# Shaping a minibinder for a CopG domain protein

The target is a ribbon-helix-helix protein, a CopG domain-containing protein from Mycobacteriaceae.

Target sequence: MEQGESGRKAVRRWRPPEASLSADVYERLHQVATDERRDLHSQARPFGVIVMDALERHADRLQSAWKLDPTPAAGSLFVRPAASAVPRRRRHVRPPRSIPLSGIDETNSEVLDKLAQDWGAPTRSALVEQALRYEFELDGQDSLA

Starting minibinder sequence: SFEEKYLSLLIYLEEIVFYMYLYVLTGDEKYKKQYENVYEMMKDKAEEYGMKAKLFEKAGYKFAEELSKDDPEVVEELEKLVKEMFERLEKAQ

Predicted structure:
Amino acid sequence: MEQGESGRKAVRRWRPPEASLSADVYERLHQVATDERRDLHSQARPFGVIVMDALERHADRLQSAWKLDPTPAAGSLFVRPAASAVPRRRRHVRPPRSIPLSGIDETNSEVLDKLAQDWGAPTRSALVEQALRYEFELDGQDSLA
Amino acid sequence: SFEEKYLSLLIYLEEIVFYMYLYVLTGDEKYKKQYENVYEMMKDKAEEYGMKAKLFEKAGYKFAEELSKDDPEVVEELEKLVKEMFERLEKAQ
């Protein structure tokens, strides 16, 4: 493609997806990214690559994170989350942060959204948040301990 | 809230300036493509939030200085890119 790639093509309209993260998750992500940028320079991972790596590393846990227990407990009328399930909605003591998932291309953005759907996450942000919570070992820390 | 939106836009700005820095260091066009993509996101969010470029100029230069403080030639070139970006953003508003 000649010089015309510079401004008016469909490629120019592609943008990374976004995620909204709890403040503690963002702070750890920012710390990891900042350390990599200082120490690794051009080899530092963009936010989206850190997220993709976390999703792959923790895929088994993430597949069951929003799983329902199909058998109601004795005396209950309703299906309940499995004992290992994460909350579908988190309380935020501090304001959450919107971030670009830089480094994810269009194909992998579609994969990300499909994984959220297939694994039962309420939103893309919820999937990303939980992947990073497992990666940074933060489960339970934003629960007002 | 205003604070939440302001802090989010600072995140986008820091990303932009980091990839500008890598572009200055390497000349690799992939970093220019990256910071241009995030710039478009920041521009759209600033419009959505009603936030003007002037709110972020000081932070942009601070990010540039923190990244390049050990190399005056890199500082100068990076701050030129940051200045040009804010001029573009101001014109788009």

Every structure and binding outcome described here is a computed prediction, not a measurement.

## The first helix, from target Arg37 to Ser98

What does E15F+Y21K do to the starting design? The binder's Glu15 forms a salt bridge with target Arg37, hydrogen-bonds to Ser102 and rests against Phe47 and Pro100. Binder Tyr21 only grazes target His41.

Prediction: The variant is predicted to bind far worse, and the starting sequence remains the working design. No reliable bound arrangement emerges. Putting phenylalanine among the glutamate's polar partners is a plausible cause, though this trial cannot separate the two mutations.

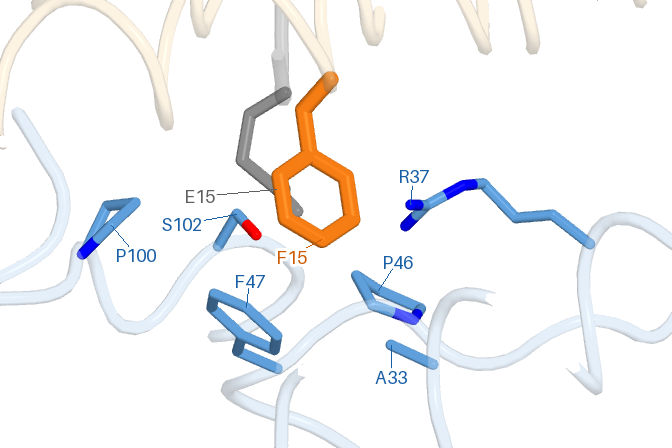
E15F near target Arg37, Phe47, Pro100 and Ser102, with the old side chain gray, the new one orange and target residues blue. In every panel, a dashed line is a polar contact in that particular model; the text goes by what most predictions agree on, which may be fewer bonds.

How does S8M+L22F fare? Binder Ser8 hydrogen-bonds to the backbone of target Ser98, in a strand, while binder Leu22 touches target Ser42, in a loop.

Prediction: The pair is expected to hurt and is dropped. Phe22 reaches target Arg37, His41, Ser42 and Ala44, while Met8 touches Ser98 without the hydrogen bond. Either mutation could be responsible, so broader contact is no guarantee of a gain.

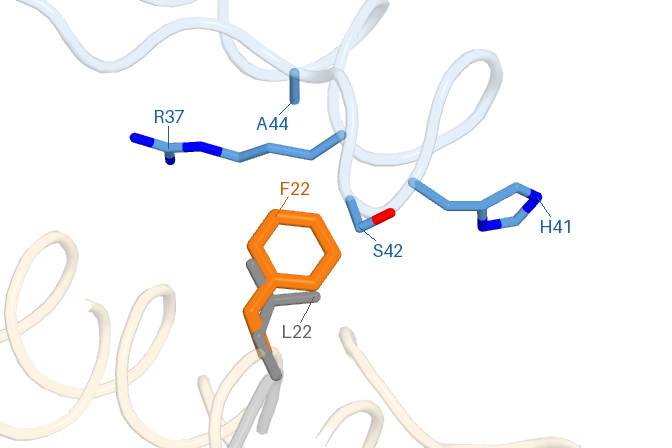
L22F beside target Arg37, His41, Ser42 and Ala44.

What about S8Q alone, replacing the same serine that bonds to target Ser98?

Prediction: Predicted binding is improved, and S8Q joins the working design. Gln8 keeps the backbone hydrogen bond and also lies against Ser98, probably because it combines a polar tip with a longer stem. Nearby, binder Tyr12 trades its bond to target Ser98 for contact with Glu18, and both it and binder Ile11 lose touch with target Ile99.

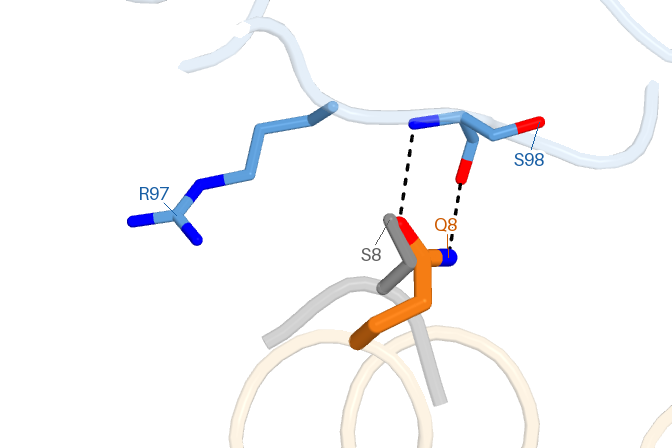
S8Q with target Arg97 and Ser98.

## The target loops around Trp14 and His41

What follows from N37E+E77K? Asn37, on the binder's second helix, hydrogen-bonds to the backbone of target Trp14 and touches Arg15. Glu77, on its fourth helix, has no lasting target contact.

Prediction: This variant is predicted to bind better, and both mutations are carried forward. Glu37 sits against target Trp14 and Pro16, binder Glu40 gains a salt bridge to target Arg13, and Lys77 stays out of the interface. An extra acid may suit this arginine-rich stretch, but neither mutation can be credited alone.

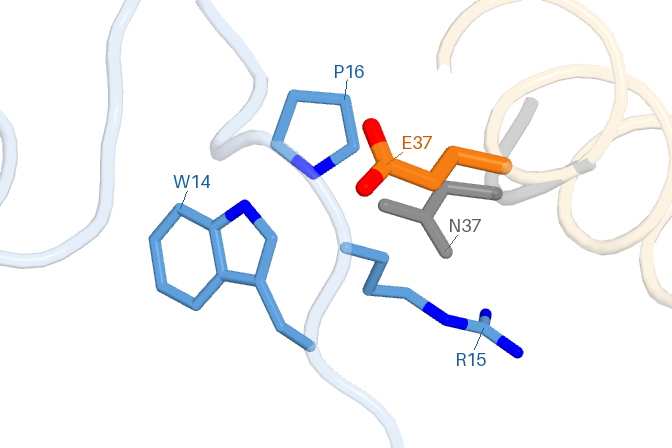
N37E alongside target Trp14, Arg15 and Pro16.

Does Y21T make a difference? In the working design, binder Tyr21 now hydrogen-bonds to target His41.

Prediction: Predicted binding is essentially unchanged, and tyrosine stays. Thr21 has no persistent partner, while contacts shift elsewhere, including a new salt bridge from binder Glu14 to target Arg37. The His41 bond appears dispensable.

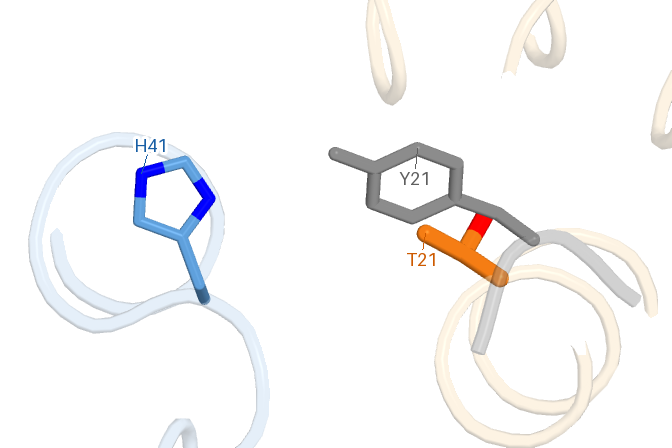
Y21T next to target His41.

## The patch around target Tyr26 and His30

What is the effect of E14L? The binder's Glu14 leans on His30, in a target helix, and hydrogen-bonds to it.

Prediction: Predicted binding is sharply reduced, so Glu14 is retained. Leu14 only brushes target His30 and Arg37. Leucine's side chain can neither hydrogen-bond to histidine nor complement arginine's charge, which likely explains the loss.

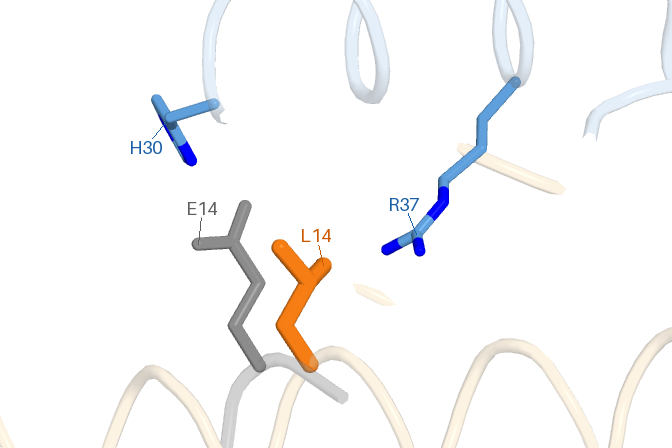
E14L with target His30 and Arg37.

How does the design respond to I11E+F18D? Binder Ile11 nestles against target Tyr26 and Arg97, and binder Phe18 lies against target Arg37.

Prediction: The variant is far inferior by the score and is set aside. Its placement on the target is too uncertain to read contacts from. Acids near arginines might seem attractive, but the lost packing or the crowding of negative charge around binder Glu14 and Glu15 may outweigh that. Each mutation's share is unknown.

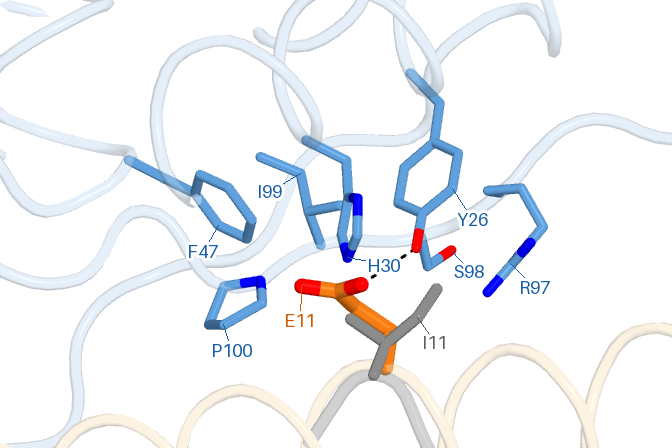
I11E among target Tyr26, His30, Phe47, Arg97 and Ile99.

And I11Q by itself, putting a neutral amide where isoleucine meets target Tyr26 and Arg97?

Prediction: It is predicted to bind about as well, and the working design keeps Ile11. Gln11 touches target Tyr26 and Phe47, suggesting that a polar side chain of sufficient size can fill this space. Binder Gln8 loses its bond to target Ser98 and binder Glu15 its salt bridge to target Arg37, perhaps offset by new hydrogen bonds to target Arg97 and Ser102.

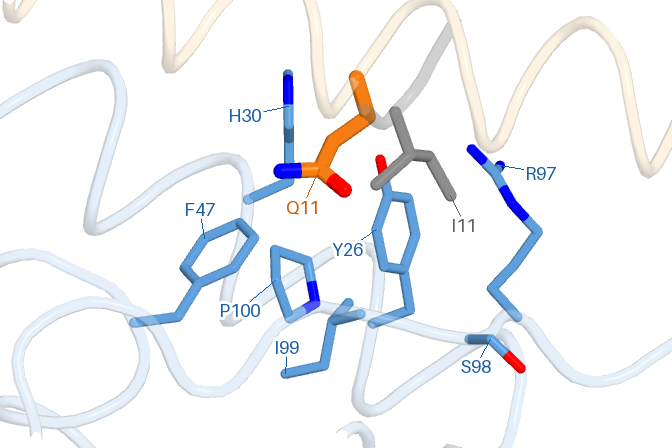
I11Q among target Tyr26, Phe47, Arg97 and Ile99.

## The flanks at target Ser98 and His41

What happens with Q8Y? Binder Gln8 rests on target Ser98 and bonds to its backbone.

Prediction: This mutation is expected to hurt badly, and Gln8 stays. Tyr8 bonds to the backbone of target Pro96 instead and leans on Arg97. The ring may be too bulky to sit against Ser98 as glutamine does. The missing Ser98 bond is unlikely to be the whole story, since the I11Q variant also lacks it.

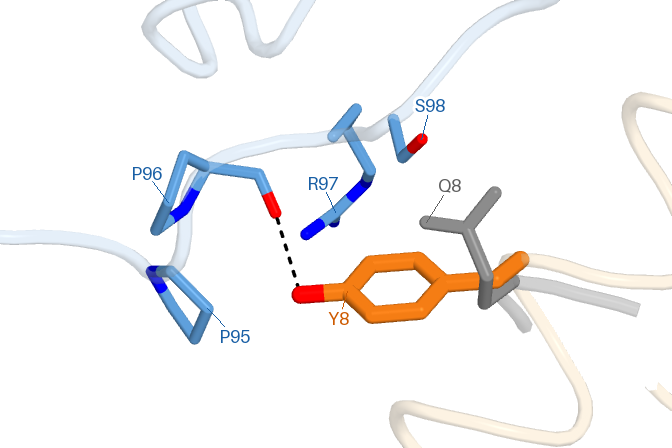
Q8Y along target Pro95, Pro96, Arg97 and Ser98.

Where does Y21N land, with a short amide replacing the tyrosine that bonds to target His41?

Prediction: Predicted binding holds about level, and the mutation is not adopted. Like threonine, Asn21 makes no sustained target contact. Together, the two substitutions suggest that this binder position contributes little.

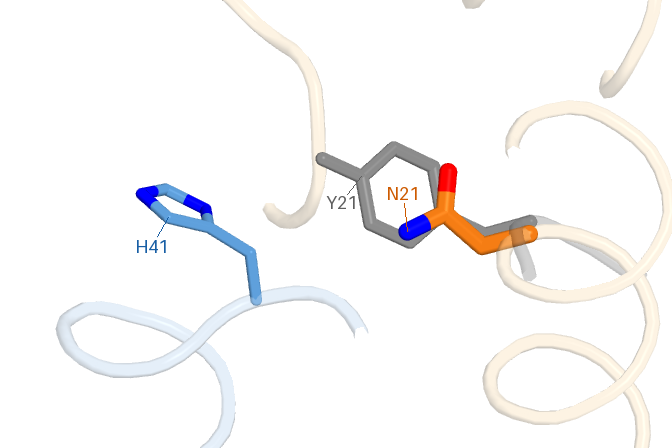
Y21N next to target His41.

## Around target Phe47, and the binder's N-terminus

What comes of E15L+Q34A? Binder Glu15 pairs with target Arg37 and touches Phe47, while binder Gln34 only skims target Pro46 and Gly103.

Prediction: The pair is predicted to bind far worse and is discarded. No dependable complex is modelled. As with E15F+Y21K, suspicion falls on a hydrophobic residue replacing Glu15, although a second mutation again clouds the inference.

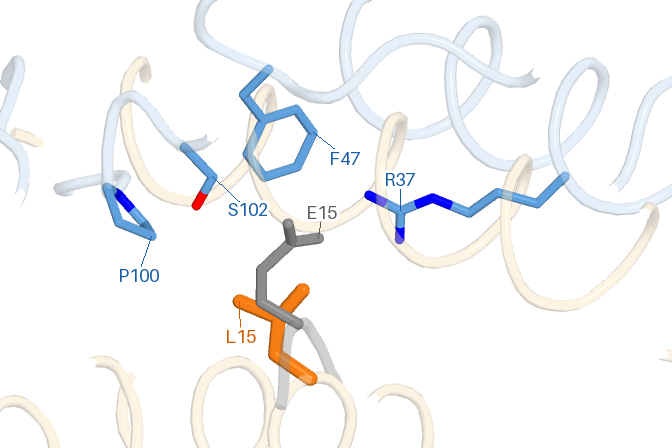
E15L overlaid on the earlier design's pose, with target Arg37, Phe47, Pro100 and Ser102.

How does I11A compare, with a methyl group replacing the side chain that contacts target Tyr26 and Arg97?

Prediction: Predicted binding is greatly reduced, so Ile11 remains. Ala11 scarcely reaches either target residue. Since glutamine is tolerated here, the likely requirement is enough bulk to fill the space, more than strict hydrophobicity.

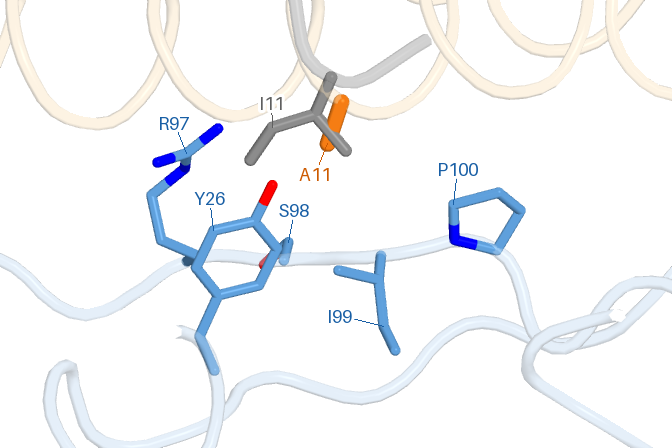
I11A facing target Tyr26, Arg97 and Ile99.

Does F2E matter? Phe2, at the start of the binder's first helix, has no regular partner on the target.

Prediction: The mutation is expected to make little difference and is left out. Glu2 does not engage the target either, consistent with a position outside the interface.

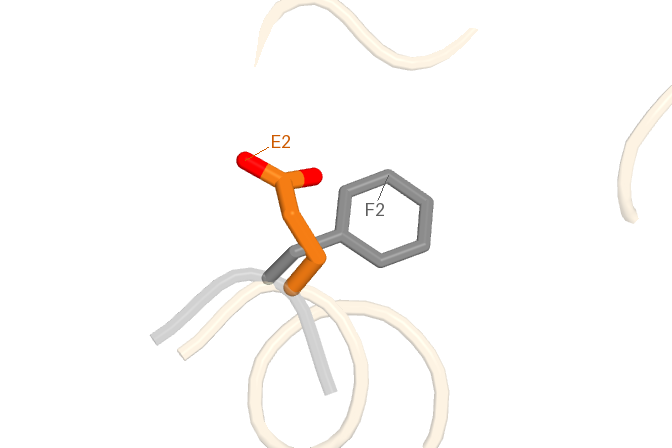
F2E on the binder, with no target residue close enough to draw.

What does Y19L bring? The binder's Tyr19 lies against Pro46 and Ser102, both in target loops.

Prediction: The variant is far superior by the score and becomes the working design. Leu19 keeps the Pro46 contact and gives up Ser102. Binder Glu15 gains a hydrogen bond to the backbone of target Phe47, binder Glu14 a salt bridge to target Arg37, and binder Ile11 contact with target Ile99. The smaller side chain may let the whole helix seat more snugly.

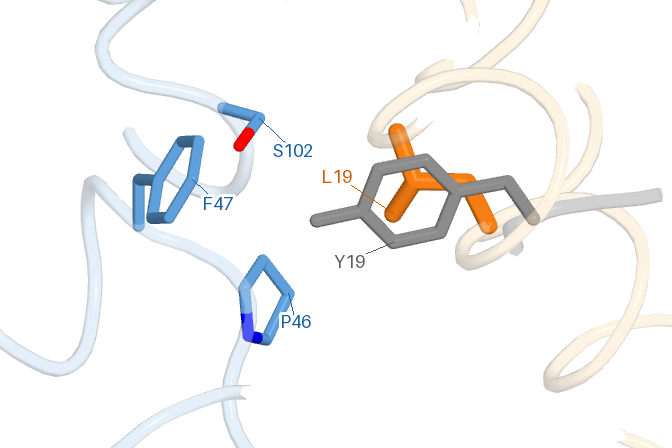
Y19L with target Pro46, Phe47 and Ser102.

How does E15L+K45Y play out on this background? Binder Glu15 now bridges to target Arg37, hydrogen-bonds to Ser102 and the Phe47 backbone, and touches Pro100. Binder Lys45 has only glancing contact with target Glu18.

Prediction: These mutations are expected to hurt severely, and neither is kept. The binder finds no convincing position on the target. Leucine cannot reproduce the glutamate's polar bonds, and the same result with different companion mutations points to Glu15 as the likely cause.

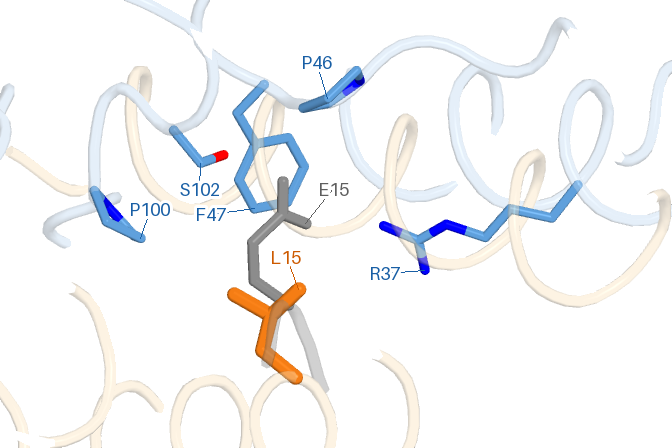
E15L overlaid on the earlier design's pose, with target Arg37, Pro46, Phe47, Pro100 and Ser102.

## Target Tyr26 and the loops facing the second helix

What is the result of I11A+Q34M? Binder Ile11 now contacts target Tyr26, Arg97 and Ile99, and binder Gln34 rests on target Gly103.

Prediction: The variant is predicted to bind worse, and the working design stands. Ala11 retains only target Tyr26, while Met34 still touches Gly103. Given the earlier trial of I11A alone, lost packing at position 11 is the probable reason.

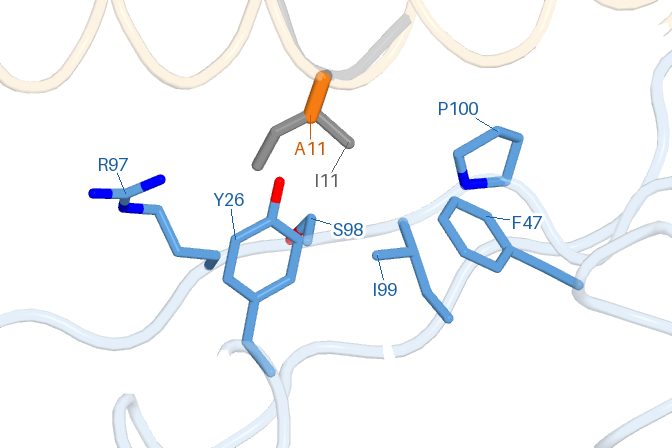
I11A near target Tyr26, Phe47, Arg97 and Ile99.

What about shortening an acid with E40D? In the working design, binder Glu40 makes only faint contact with target Arg15.

Prediction: Predicted binding is about the same, so Glu40 stays. Asp40 forms a salt bridge with target Arg13, and binder Asp44 gains one with target Arg12. These contacts do not explain the flat result, though salt bridges to flexible loops often add little.

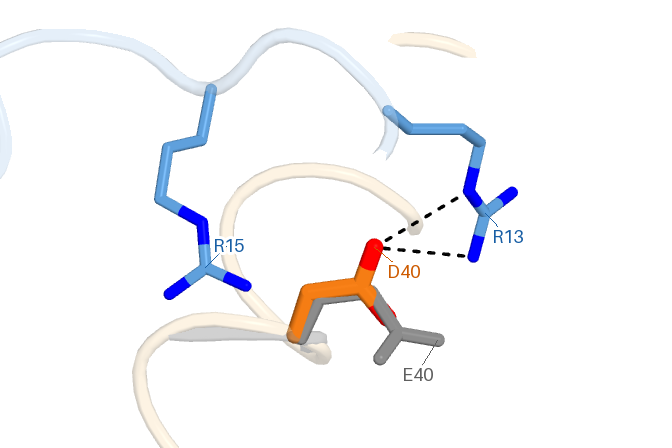
E40D beside target Arg13 and Arg15.

## The whole interface

The best design overall carries S8Q+Y19L+N37E+E77K. It is predicted to bind far better than the start, and its interface is modelled with confidence.

Final sequence: SFEEKYLQLLIYLEEIVFLMYLYVLTGDEKYKKQYEEVYEMMKDKAEEYGMKAKLFEKAGYKFAEELSKDDPEVVEKLEKLVKEMFERLEKAQ

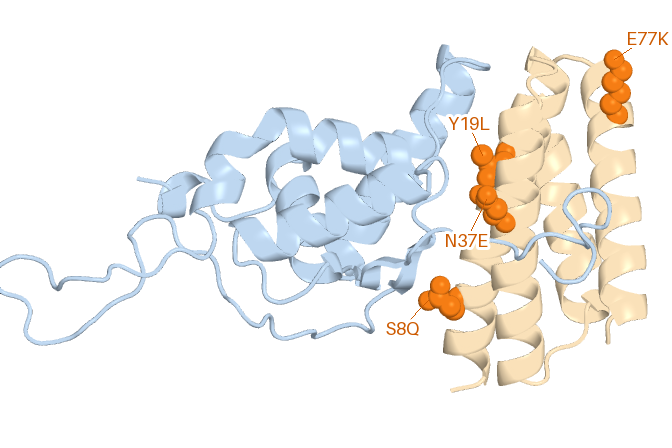
The final complex, with the target pale blue, the binder pale orange and the side chains that differ from the start as orange spheres.

The predictions favor a binder whose first helix presents glutamates at positions 14 and 15. Glu14 engages target His30 and Arg37, while Glu15 links target Arg37, Ser102 and the Phe47 backbone. Every variant with a hydrophobic replacement at either position is predicted to bind far worse, although Glu15 is never changed alone.

Around these acids, fit appears to matter most. Binder position 11 favors a side chain large enough to pack against target Tyr26 and its neighbors, with isoleucine and glutamine both serving. Position 8 favors glutamine, which both touches target Ser98 and bonds to its backbone. At position 19, leucine against target Pro46 is strongly preferred to tyrosine. Binder Phe18 covers target Arg37 and the adjoining loop and seems worth keeping, though no trial isolates it.

On the binder's second helix, Glu37 against target Trp14 and Pro16 is favored, but the evidence covers it only together with Lys77. Binder positions 2, 21 and 40 tolerate the substitutions tried.

The predictions argue against removing either central glutamate, shrinking position 11 to alanine, placing tyrosine at 8, combining Met8 with Phe22, or putting acids at both 11 and 18. They favor keeping the polar anchors and sizing the neighboring side chains so that those anchors can reach the target.